# Shaping an antibody against a Micromonospora acetyltransferase

A phenylalanine on a strand stands out in this binding site, an aromatic ring amid a surface rich in arginines. The target is a GNAT family acetyltransferase from Micromonospora, possibly a single domain, and the binder is an antibody Fv. All structures and binding changes here are computed, and none is confirmed by measurement.

Target: MPQHAVEVLVEGRDVHFRVAHGTLTLRPTMAGHQFHDHLVDEGHRRQGRGGALVAAACRWADGNRAVLLCTRPTEEALRLLRRHRFFEDRGIWWRYPAPPDPSSSPGLPPPF

Starting design: VH: DVQLQESGPSLVKPSQTLSLTCSVTGDSITSDEWSWIRKFPGNRLEYMGYVDDDDETEYNPSLKSRISITRDTSKNQYYLDLNSVTTEDTATYYCANLNYNYWGQGTLVTVSA VL: DIVLTQSPATLSVTPGNSVSLSCRASQSVGYYLHWYQQKSHESPRLLIKAVFRLSSGIPSRFSGSGSGTDFTLSINSVETEDFGMYFCQQQYSELYTFGGGTKLEIK

Co-folded model of the target and the binder:
Amino acid sequence: MPQHAVEVLVEGRDVHFRVAHGTLTLRPTMAGHQFHDHLVDEGHRRQGRGGALVAAACRWADGNRAVLLCTRPTEEALRLLRRHRFFEDRGIWWRYPAPPDPSSSPGLPPPF
Amino acid sequence: DVQLQESGPSLVKPSQTLSLTCSVTGDSITSDEWSWIRKFPGNRLEYMGYVDDDDETEYNPSLKSRISITRDTSKNQYYLDLNSVTTEDTATYYCANLNYNYWGQGTLVTVSA
Amino acid sequence: DIVLTQSPATLSVTPGNSVSLSCRASQSVGYYLHWYQQKSHESPRLLIKAVFRLSSGIPSRFSGSGSGTDFTLSINSVETEDFGMYFCQQQYSELYTFGGGTKLEIK
């Protein structure tokens, strides 16, 4: 799949991921960083932009030890989420960050 | 209600190909990962591999030269082919979707001369 | 490939007592460690997803802990229906693997 350069921008507490003709926004909540917007411009869908945005968000989450969550994903989005270790539990799609080393495990259970 | 059902021979001779079908009702196999798992005598479980919604596969390296997992979305079925079987392939074979916790009832396949 | 080592291989317990079952991974799997129960003549039954998340319909006497490489399944006040095989399974790497299992049996 072609590699799209992804720009990362922090604006307030939101984290924005942008490519030509696409964007994804993560918004922090008590449970983790929630997918808020995931938009690929009309006419440019299915060209790997959605995958590049999700991959960048997951790399960011791993580096920041952030839990990701998504509610109401589209069927197309589900394929991308599953490839990135999202799992479904009670209607919410969750992703836990990869630890940077074995000793970095949290002392608390992950949110929900 | 989702159901997975294994079907195929219960007895296979050594050196032959073991071929199993998983028939899925109540959900579509057009998305997600669809797996085969087996349980040996002595209760050891082995993850064999999956086929996904892009027809990409991931196989256990111990089986990699002998295993093929495929699907037919028009029949809502997916398949296991295991070549060149030996008596060590005697096991109960399960089809499963681990992401949604769907399991078949399992089918015992005995490899015997 | 990630090897999961379960201990003990067999655990004998009197109903009413509590037990802990161990699973150790050869590499970190983060929180992507699941627990299954399998009784004779049955398919595996998911108990706990992602270390801590109790599966629907599973009694609260089951709980999980750990992260990275060291994981524990705890059963408070073991009941007679709890006897059987217990497996951990990792879903972190592209190739999923199961542990060798712990047999929980009546003492």

Numbering runs sequentially along each chain. Binder residues are labelled VH or VL, and each step is compared with the best design so far.

## Step 1: VL Tyr32Gly

Should VL Tyr32Gly go into the affinity-maturation round?

Result: No; it is predicted to undermine binding severely. This CDR-L1 tyrosine lies against target Arg85, Phe87 and Tyr96 and hydrogen-bonds to the backbone of Arg85 and Tyr96. Glycine has no side chain for either job, and the complex cannot be modelled confidently.

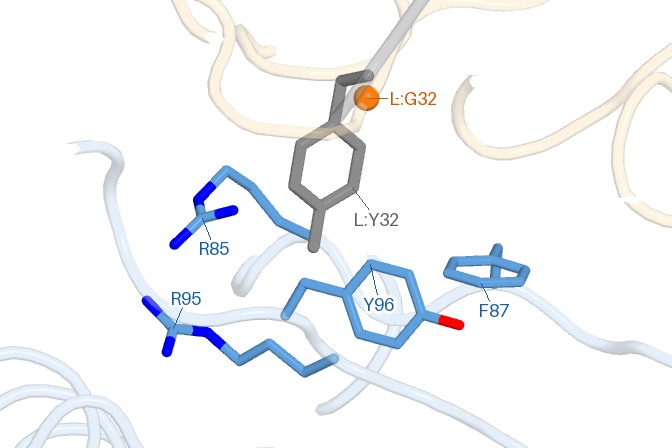
VL Tyr32Gly near target Arg85, Phe87 and Tyr96, with the old side chain gray, the new residue orange and target residues blue. Here and below, any dashes link polar atoms that lie close in one sampled model; some don't hold up in repeat predictions, and the text doesn't count them.

## Step 2: VL Ser55Val

What would you expect VL Ser55Val to do to binding strength, if anything?

Result: Probably weaken it. The CDR-L2 serine only grazes target Arg90, and valine leaves the binding position uncertain. So faint a contact explains little, though branching close to the backbone may suit this loop poorly.

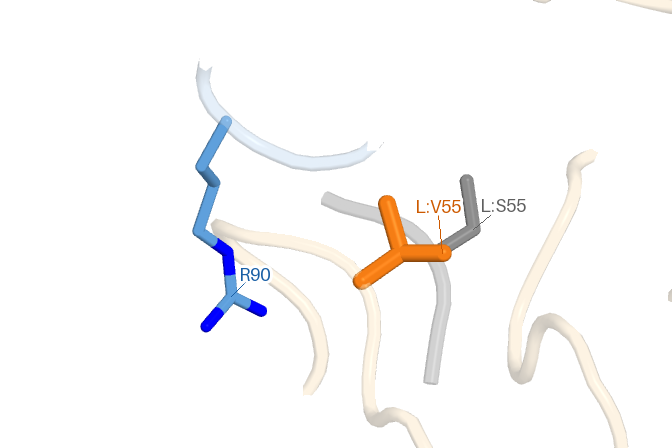
VL Ser55Val beside target Arg90.

## Step 3: VL Phe52Gly

Is VL Phe52Gly favourable or unfavourable for binding?

Result: Unfavourable, by prediction, with no reliable arrangement of the complex. This CDR-L2 phenylalanine has no steady target contact, so contacts do not explain the loss. Its ring may help support the loop.

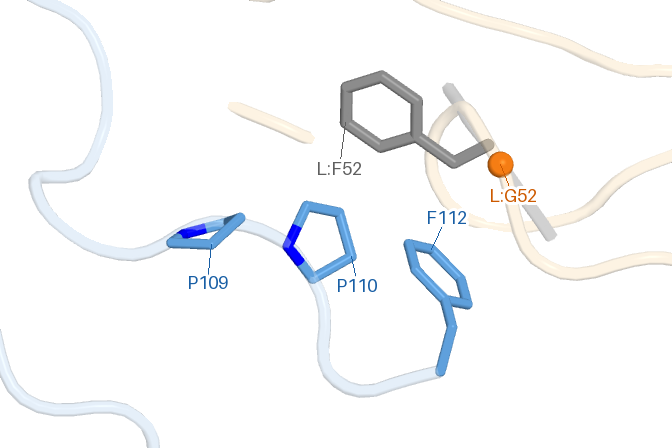
VL Phe52Gly with target Pro109, Pro110 and Phe112.

## Step 4: VL Arg53Tyr

Does VL Arg53Tyr belong in the affinity-maturation round?

Result: No; predicted binding falls sharply. In CDR-L2, the arginine rests on target Phe87, Asp89 and Trp94, forms a salt bridge with Asp89, and hydrogen-bonds to Tyr96 and the Phe112 backbone. Tyrosine yields no trustworthy model, plausibly because a neutral ring cannot replace a long, charged hydrogen-bond donor.

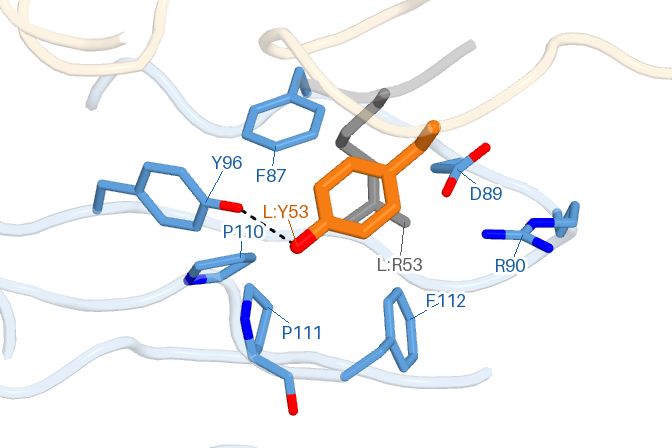
VL Arg53Tyr among target Phe87, Asp89, Tyr96 and Phe112.

## Step 5: VL Phe52Asp

How would you expect VL Phe52Asp to affect binding?

Result: It probably weakens it greatly, and the Fv has no dependable placement. Again, no steady contact accounts for the loss. Both glycine and aspartate remove a large hydrophobic ring from CDR-L2, and the negative charge may add a further cost.

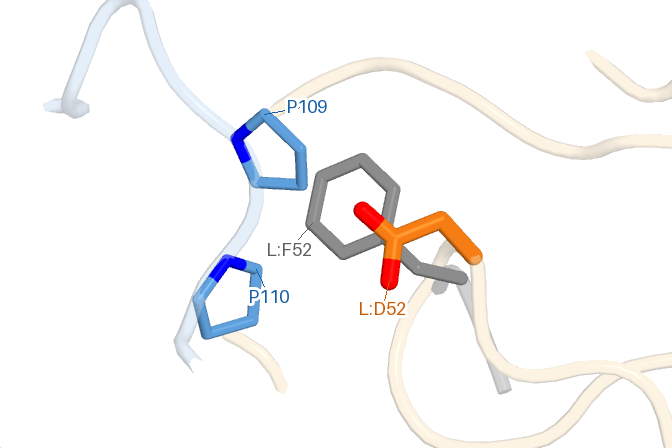
VL Phe52Asp, laid onto the earlier design's pose, with target Pro109 and Pro110.

## Step 6: VL Tyr32Lys

Is VL Tyr32Lys favourable or unfavourable?

Result: Strongly unfavourable in the prediction, with the binding geometry unresolved. Lysine is long, but lacks the flat ring that meets target Phe87 and Tyr96. It would also bring positive charge near target Arg85. As with glycine, losing tyrosine's ring and hydroxyl is the likely problem.

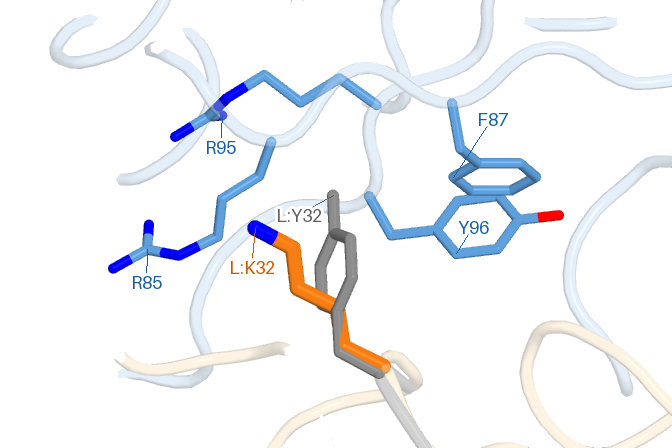
VL Tyr32Lys, laid onto the earlier design's pose, near target Arg85, Phe87 and Tyr96.

## Step 7: VH Tyr100Arg

Should VH Tyr100Arg go forward for affinity maturation?

Result: Yes; it is predicted to boost binding greatly. The CDR-H3 tyrosine hydrogen-bonds to target Arg82 and leans on Trp93. Arginine gives up both contacts and sits near the like charge of Arg82, so the contacts do not explain the gain. This variant becomes the best design so far.

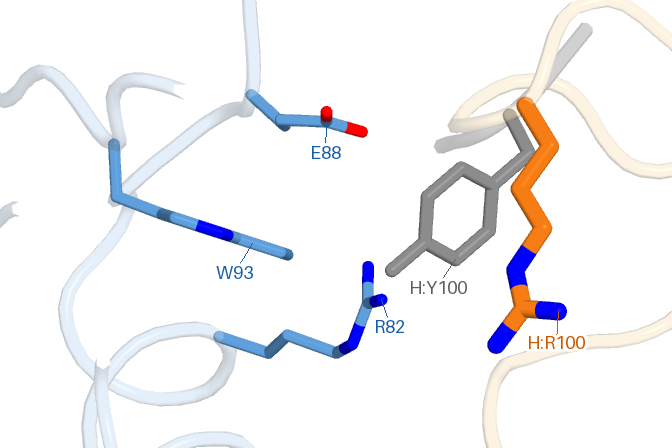
VH Tyr100Arg with target Arg82, Glu88 and Trp93.

## Step 8: VL Tyr92Glu

What is VL Tyr92Glu likely to do to binding strength?

Result: Probably weaken it a great deal. This CDR-L3 tyrosine covers target Arg85 and Pro99, while its backbone hydrogen-bonds to Arg85. Glutamate trades these contacts for a salt bridge with Arg85. An exposed charge pair apparently cannot repay the lost packing and hydrogen bond.

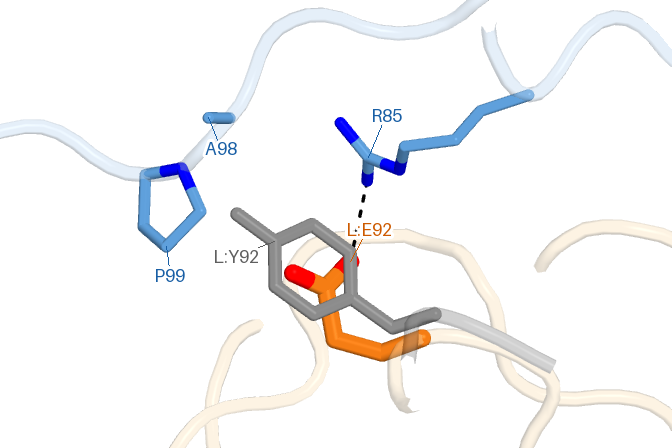
VL Tyr92Glu near target Arg85, Ala98 and Pro99.

## Step 9: VL Gln91Arg

Would you call VL Gln91Arg favourable or unfavourable?

Result: Favourable, as computed. Neither residue at this CDR-L3 position touches the target steadily. Neighbouring VL Tyr92 gains contact with target Ala98, while VL Tyr31 loses contact with target Leu108, so the benefit may be indirect, through loop positioning. The swap joins VH Tyr100Arg in the best design so far.

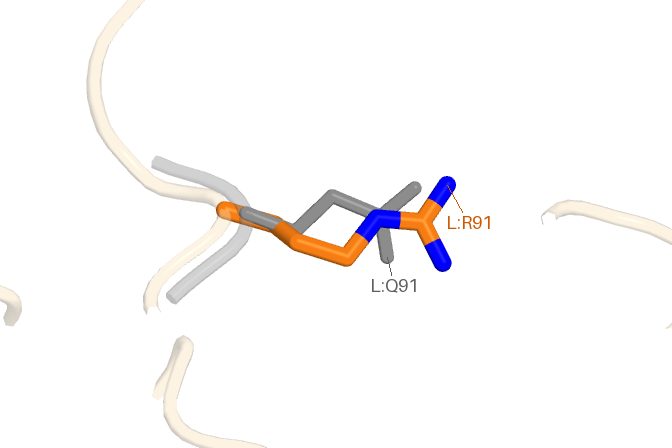
VL Gln91Arg, with no target residue close enough to be drawn.

## Step 10: VL Tyr31Asp

Should the affinity-maturation round include VL Tyr31Asp?

Result: No; a large loss of binding is predicted. The CDR-L1 tyrosine nestles against target Tyr96, and with aspartate no convincing complex emerges. A short, charged side chain is probably a poor substitute for contact between aromatic rings.

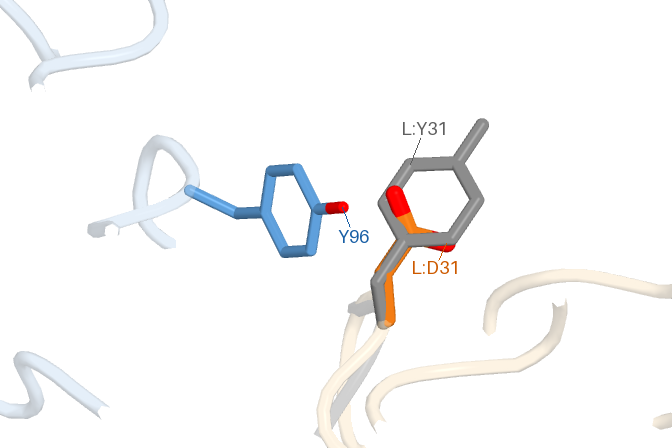
VL Tyr31Asp beside target Tyr96.

## Step 11: VL Ser56Ile

What, if anything, should VL Ser56Ile do to binding?

Result: Probably nothing. In CDR-L2, isoleucine turns serine's faint touch on target Arg90 into real packing, and framework VL Lys49 gains a salt bridge with target Glu88. These additions bring no clear predicted benefit, and the swap is not kept.

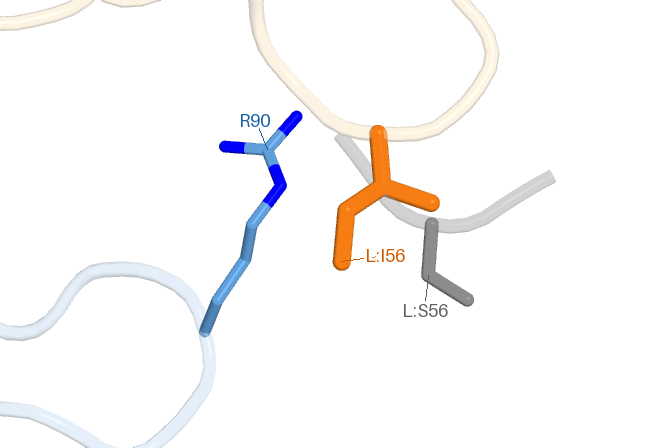
VL Ser56Ile beside target Arg90.

## Step 12: VL Ser55Arg

Is VL Ser55Arg favourable or unfavourable for binding?

Result: Neither; it looks neutral in the model and is left out. Arginine, like serine, only brushes target Arg90. Elsewhere, VL Ser28 gains a backbone hydrogen bond with target Pro102, and VL Ser67 meets target Pro106. Since arginine is tolerated, size alone seems not to be valine's problem here.

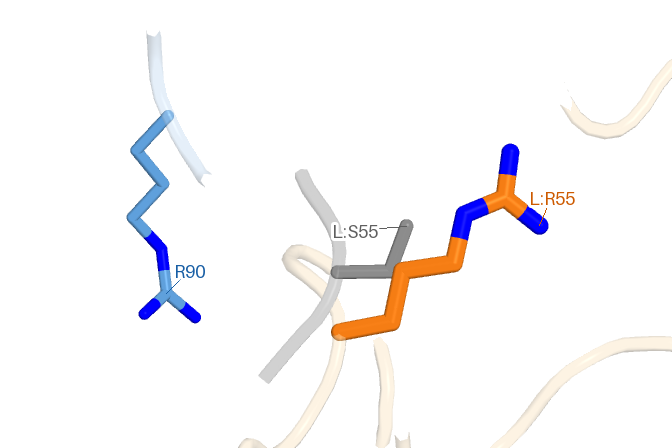
VL Ser55Arg beside target Arg90.

## Step 13: VL Ala50Val

Should VL Ala50Val enter the affinity-maturation round?

Result: No; it is expected to undermine binding. The CDR-L2 alanine sits on target Phe87, and valine also reaches Tyr96. New contacts appear elsewhere, including a salt bridge from VH Asp52 to target Arg83, but VL Leu54 loses its backbone hydrogen bond to target Arg90. The extra bulk may nudge the loop out of place.

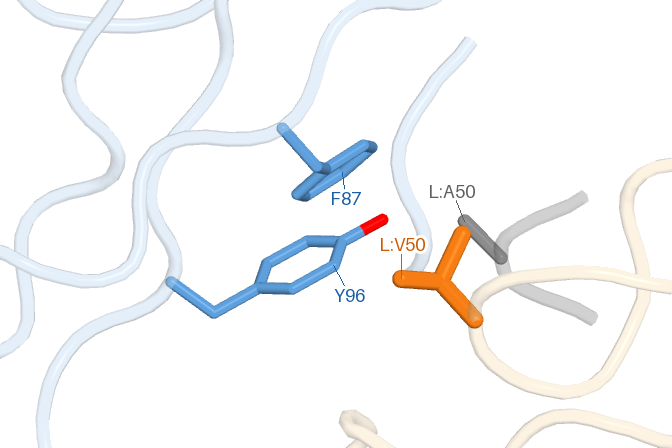
VL Ala50Val with target Phe87 and Tyr96.

## Step 14: VH Glu56Asp

What change in binding would you expect from VH Glu56Asp?

Result: Probably none. The CDR-H2 glutamate hardly reaches target Arg83, whereas aspartate forms a salt bridge with Arg79. VL Tyr31 also regains target Leu108. Target Arg79 already has an acidic partner, so another may add little. The swap is not carried forward.

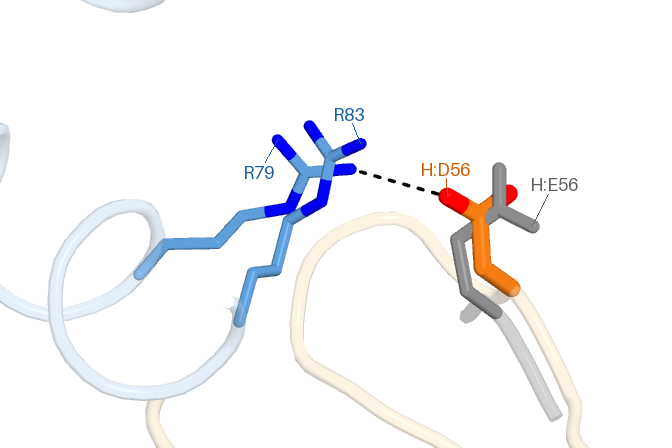
VH Glu56Asp near target Arg79 and Arg83.

## Step 15: VL Tyr32Phe

Is VL Tyr32Phe a favourable or an unfavourable swap?

Result: Very unfavourable, the prediction says, and the complex is left uncertain. Phenylalanine keeps the ring and removes only the hydroxyl. Together with glycine and lysine, this suggests that the hydrogen bonds to the backbone of target Arg85 and Tyr96 are central to this position.

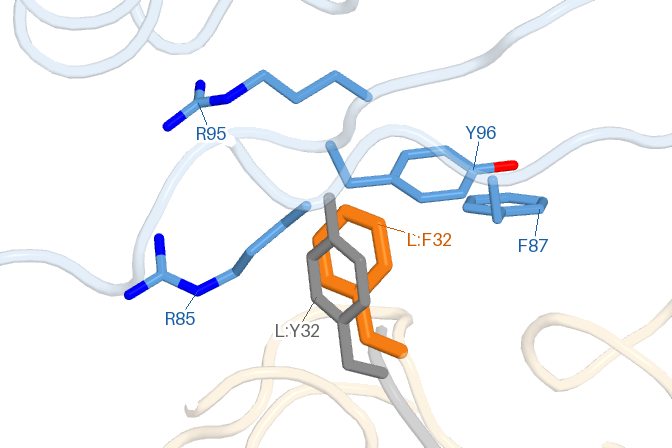
VL Tyr32Phe, laid onto the earlier design's pose, near target Arg85, Phe87 and Tyr96.

## Step 16: VL Tyr92Pro

Is VL Tyr92Pro one for the affinity-maturation round?

Result: No; computed binding drops steeply, and no firm binding position is found. Like glutamate, proline removes the aromatic ring, which now covers target Arg85, Ala98 and Pro99. It also constrains the loop and may disturb its backbone hydrogen bond to Arg85.

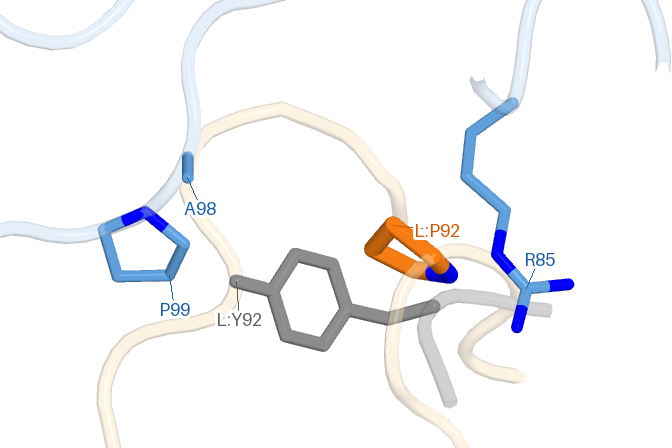
VL Tyr92Pro near target Arg85, Ala98 and Pro99.

## Step 17: VH Asp32Ser

What would VH Asp32Ser be expected to do to binding?

Result: Probably nothing. The CDR-H1 aspartate lies against target Arg82 and forms a salt bridge with it, while serine scarcely reaches it. Neighbouring VH Glu33 takes up the bridge, which may compensate, and VL Tyr31 gains target Pro106 and Pro109. Aspartate stays.

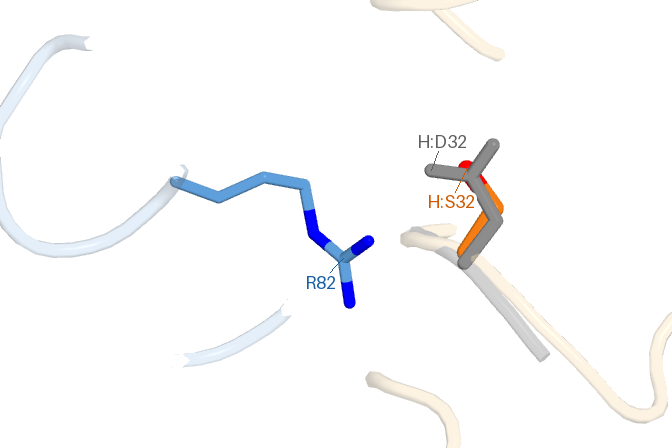
VH Asp32Ser beside target Arg82.

## Step 18: VL Ser56Thr

Does VL Ser56Thr favour or disfavour binding?

Result: Neither; the prediction is neutral. Threonine skims target Arg90 just as serine does, and VL Tyr31 picks up target Pro109. With isoleucine also tolerated, this looks like a permissive edge position. Serine is retained.

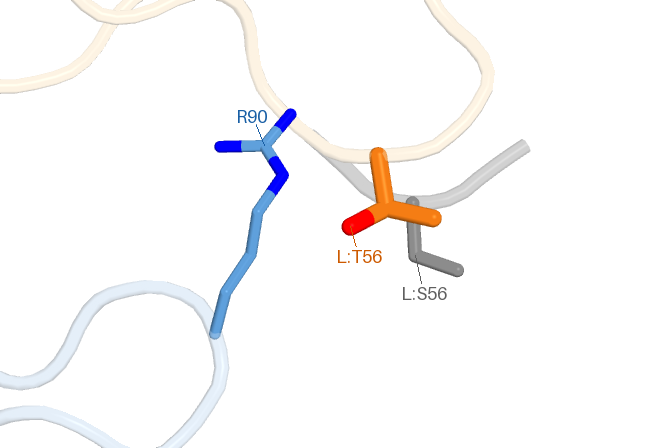
VL Ser56Thr beside target Arg90.

## What does this target want from a binder?

The best design overall carries VH Tyr100Arg and VL Gln91Arg. It is predicted to bind far better than the starting design, and its modelled interface is moderately confident.

Final design: VH: DVQLQESGPSLVKPSQTLSLTCSVTGDSITSDEWSWIRKFPGNRLEYMGYVDDDDETEYNPSLKSRISITRDTSKNQYYLDLNSVTTEDTATYYCANLNRNYWGQGTLVTVSA VL: DIVLTQSPATLSVTPGNSVSLSCRASQSVGYYLHWYQQKSHESPRLLIKAVFRLSSGIPSRFSGSGSGTDFTLSINSVETEDFGMYFCQQRYSELYTFGGGTKLEIK

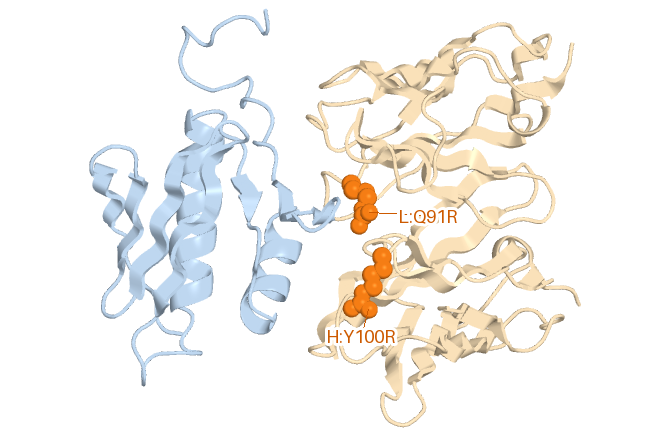
The final complex, with the target pale blue, the binder pale orange and the side chains that differ from the start as orange spheres.

The predictions favour a light-chain core around target Arg85, Phe87 and Tyr96. VL Tyr32 appears to need its hydroxyl, while VL Tyr31 and VL Tyr92 supply aromatic packing. VL Arg53 offers a long, positive side chain to target Asp89, and a small residue at VL 50 suits target Phe87. The predictions also favour keeping VL Phe52 and placing arginine at VH 100 and VL 91, although direct contacts explain none of the three.

Acidic VH residues face the target helix bearing Arg79 and Arg82, with some room for substitution at VH 32 and VH 56. VL 56 is similarly tolerant, and VL 55 accepts serine or arginine.

The predictions disfavour trading the VL interface tyrosines for charges, stripping the ring from VL 52, and putting valine at VL 50 or VL 55. On this arginine-rich surface, an added salt bridge does not by itself promise stronger predicted binding.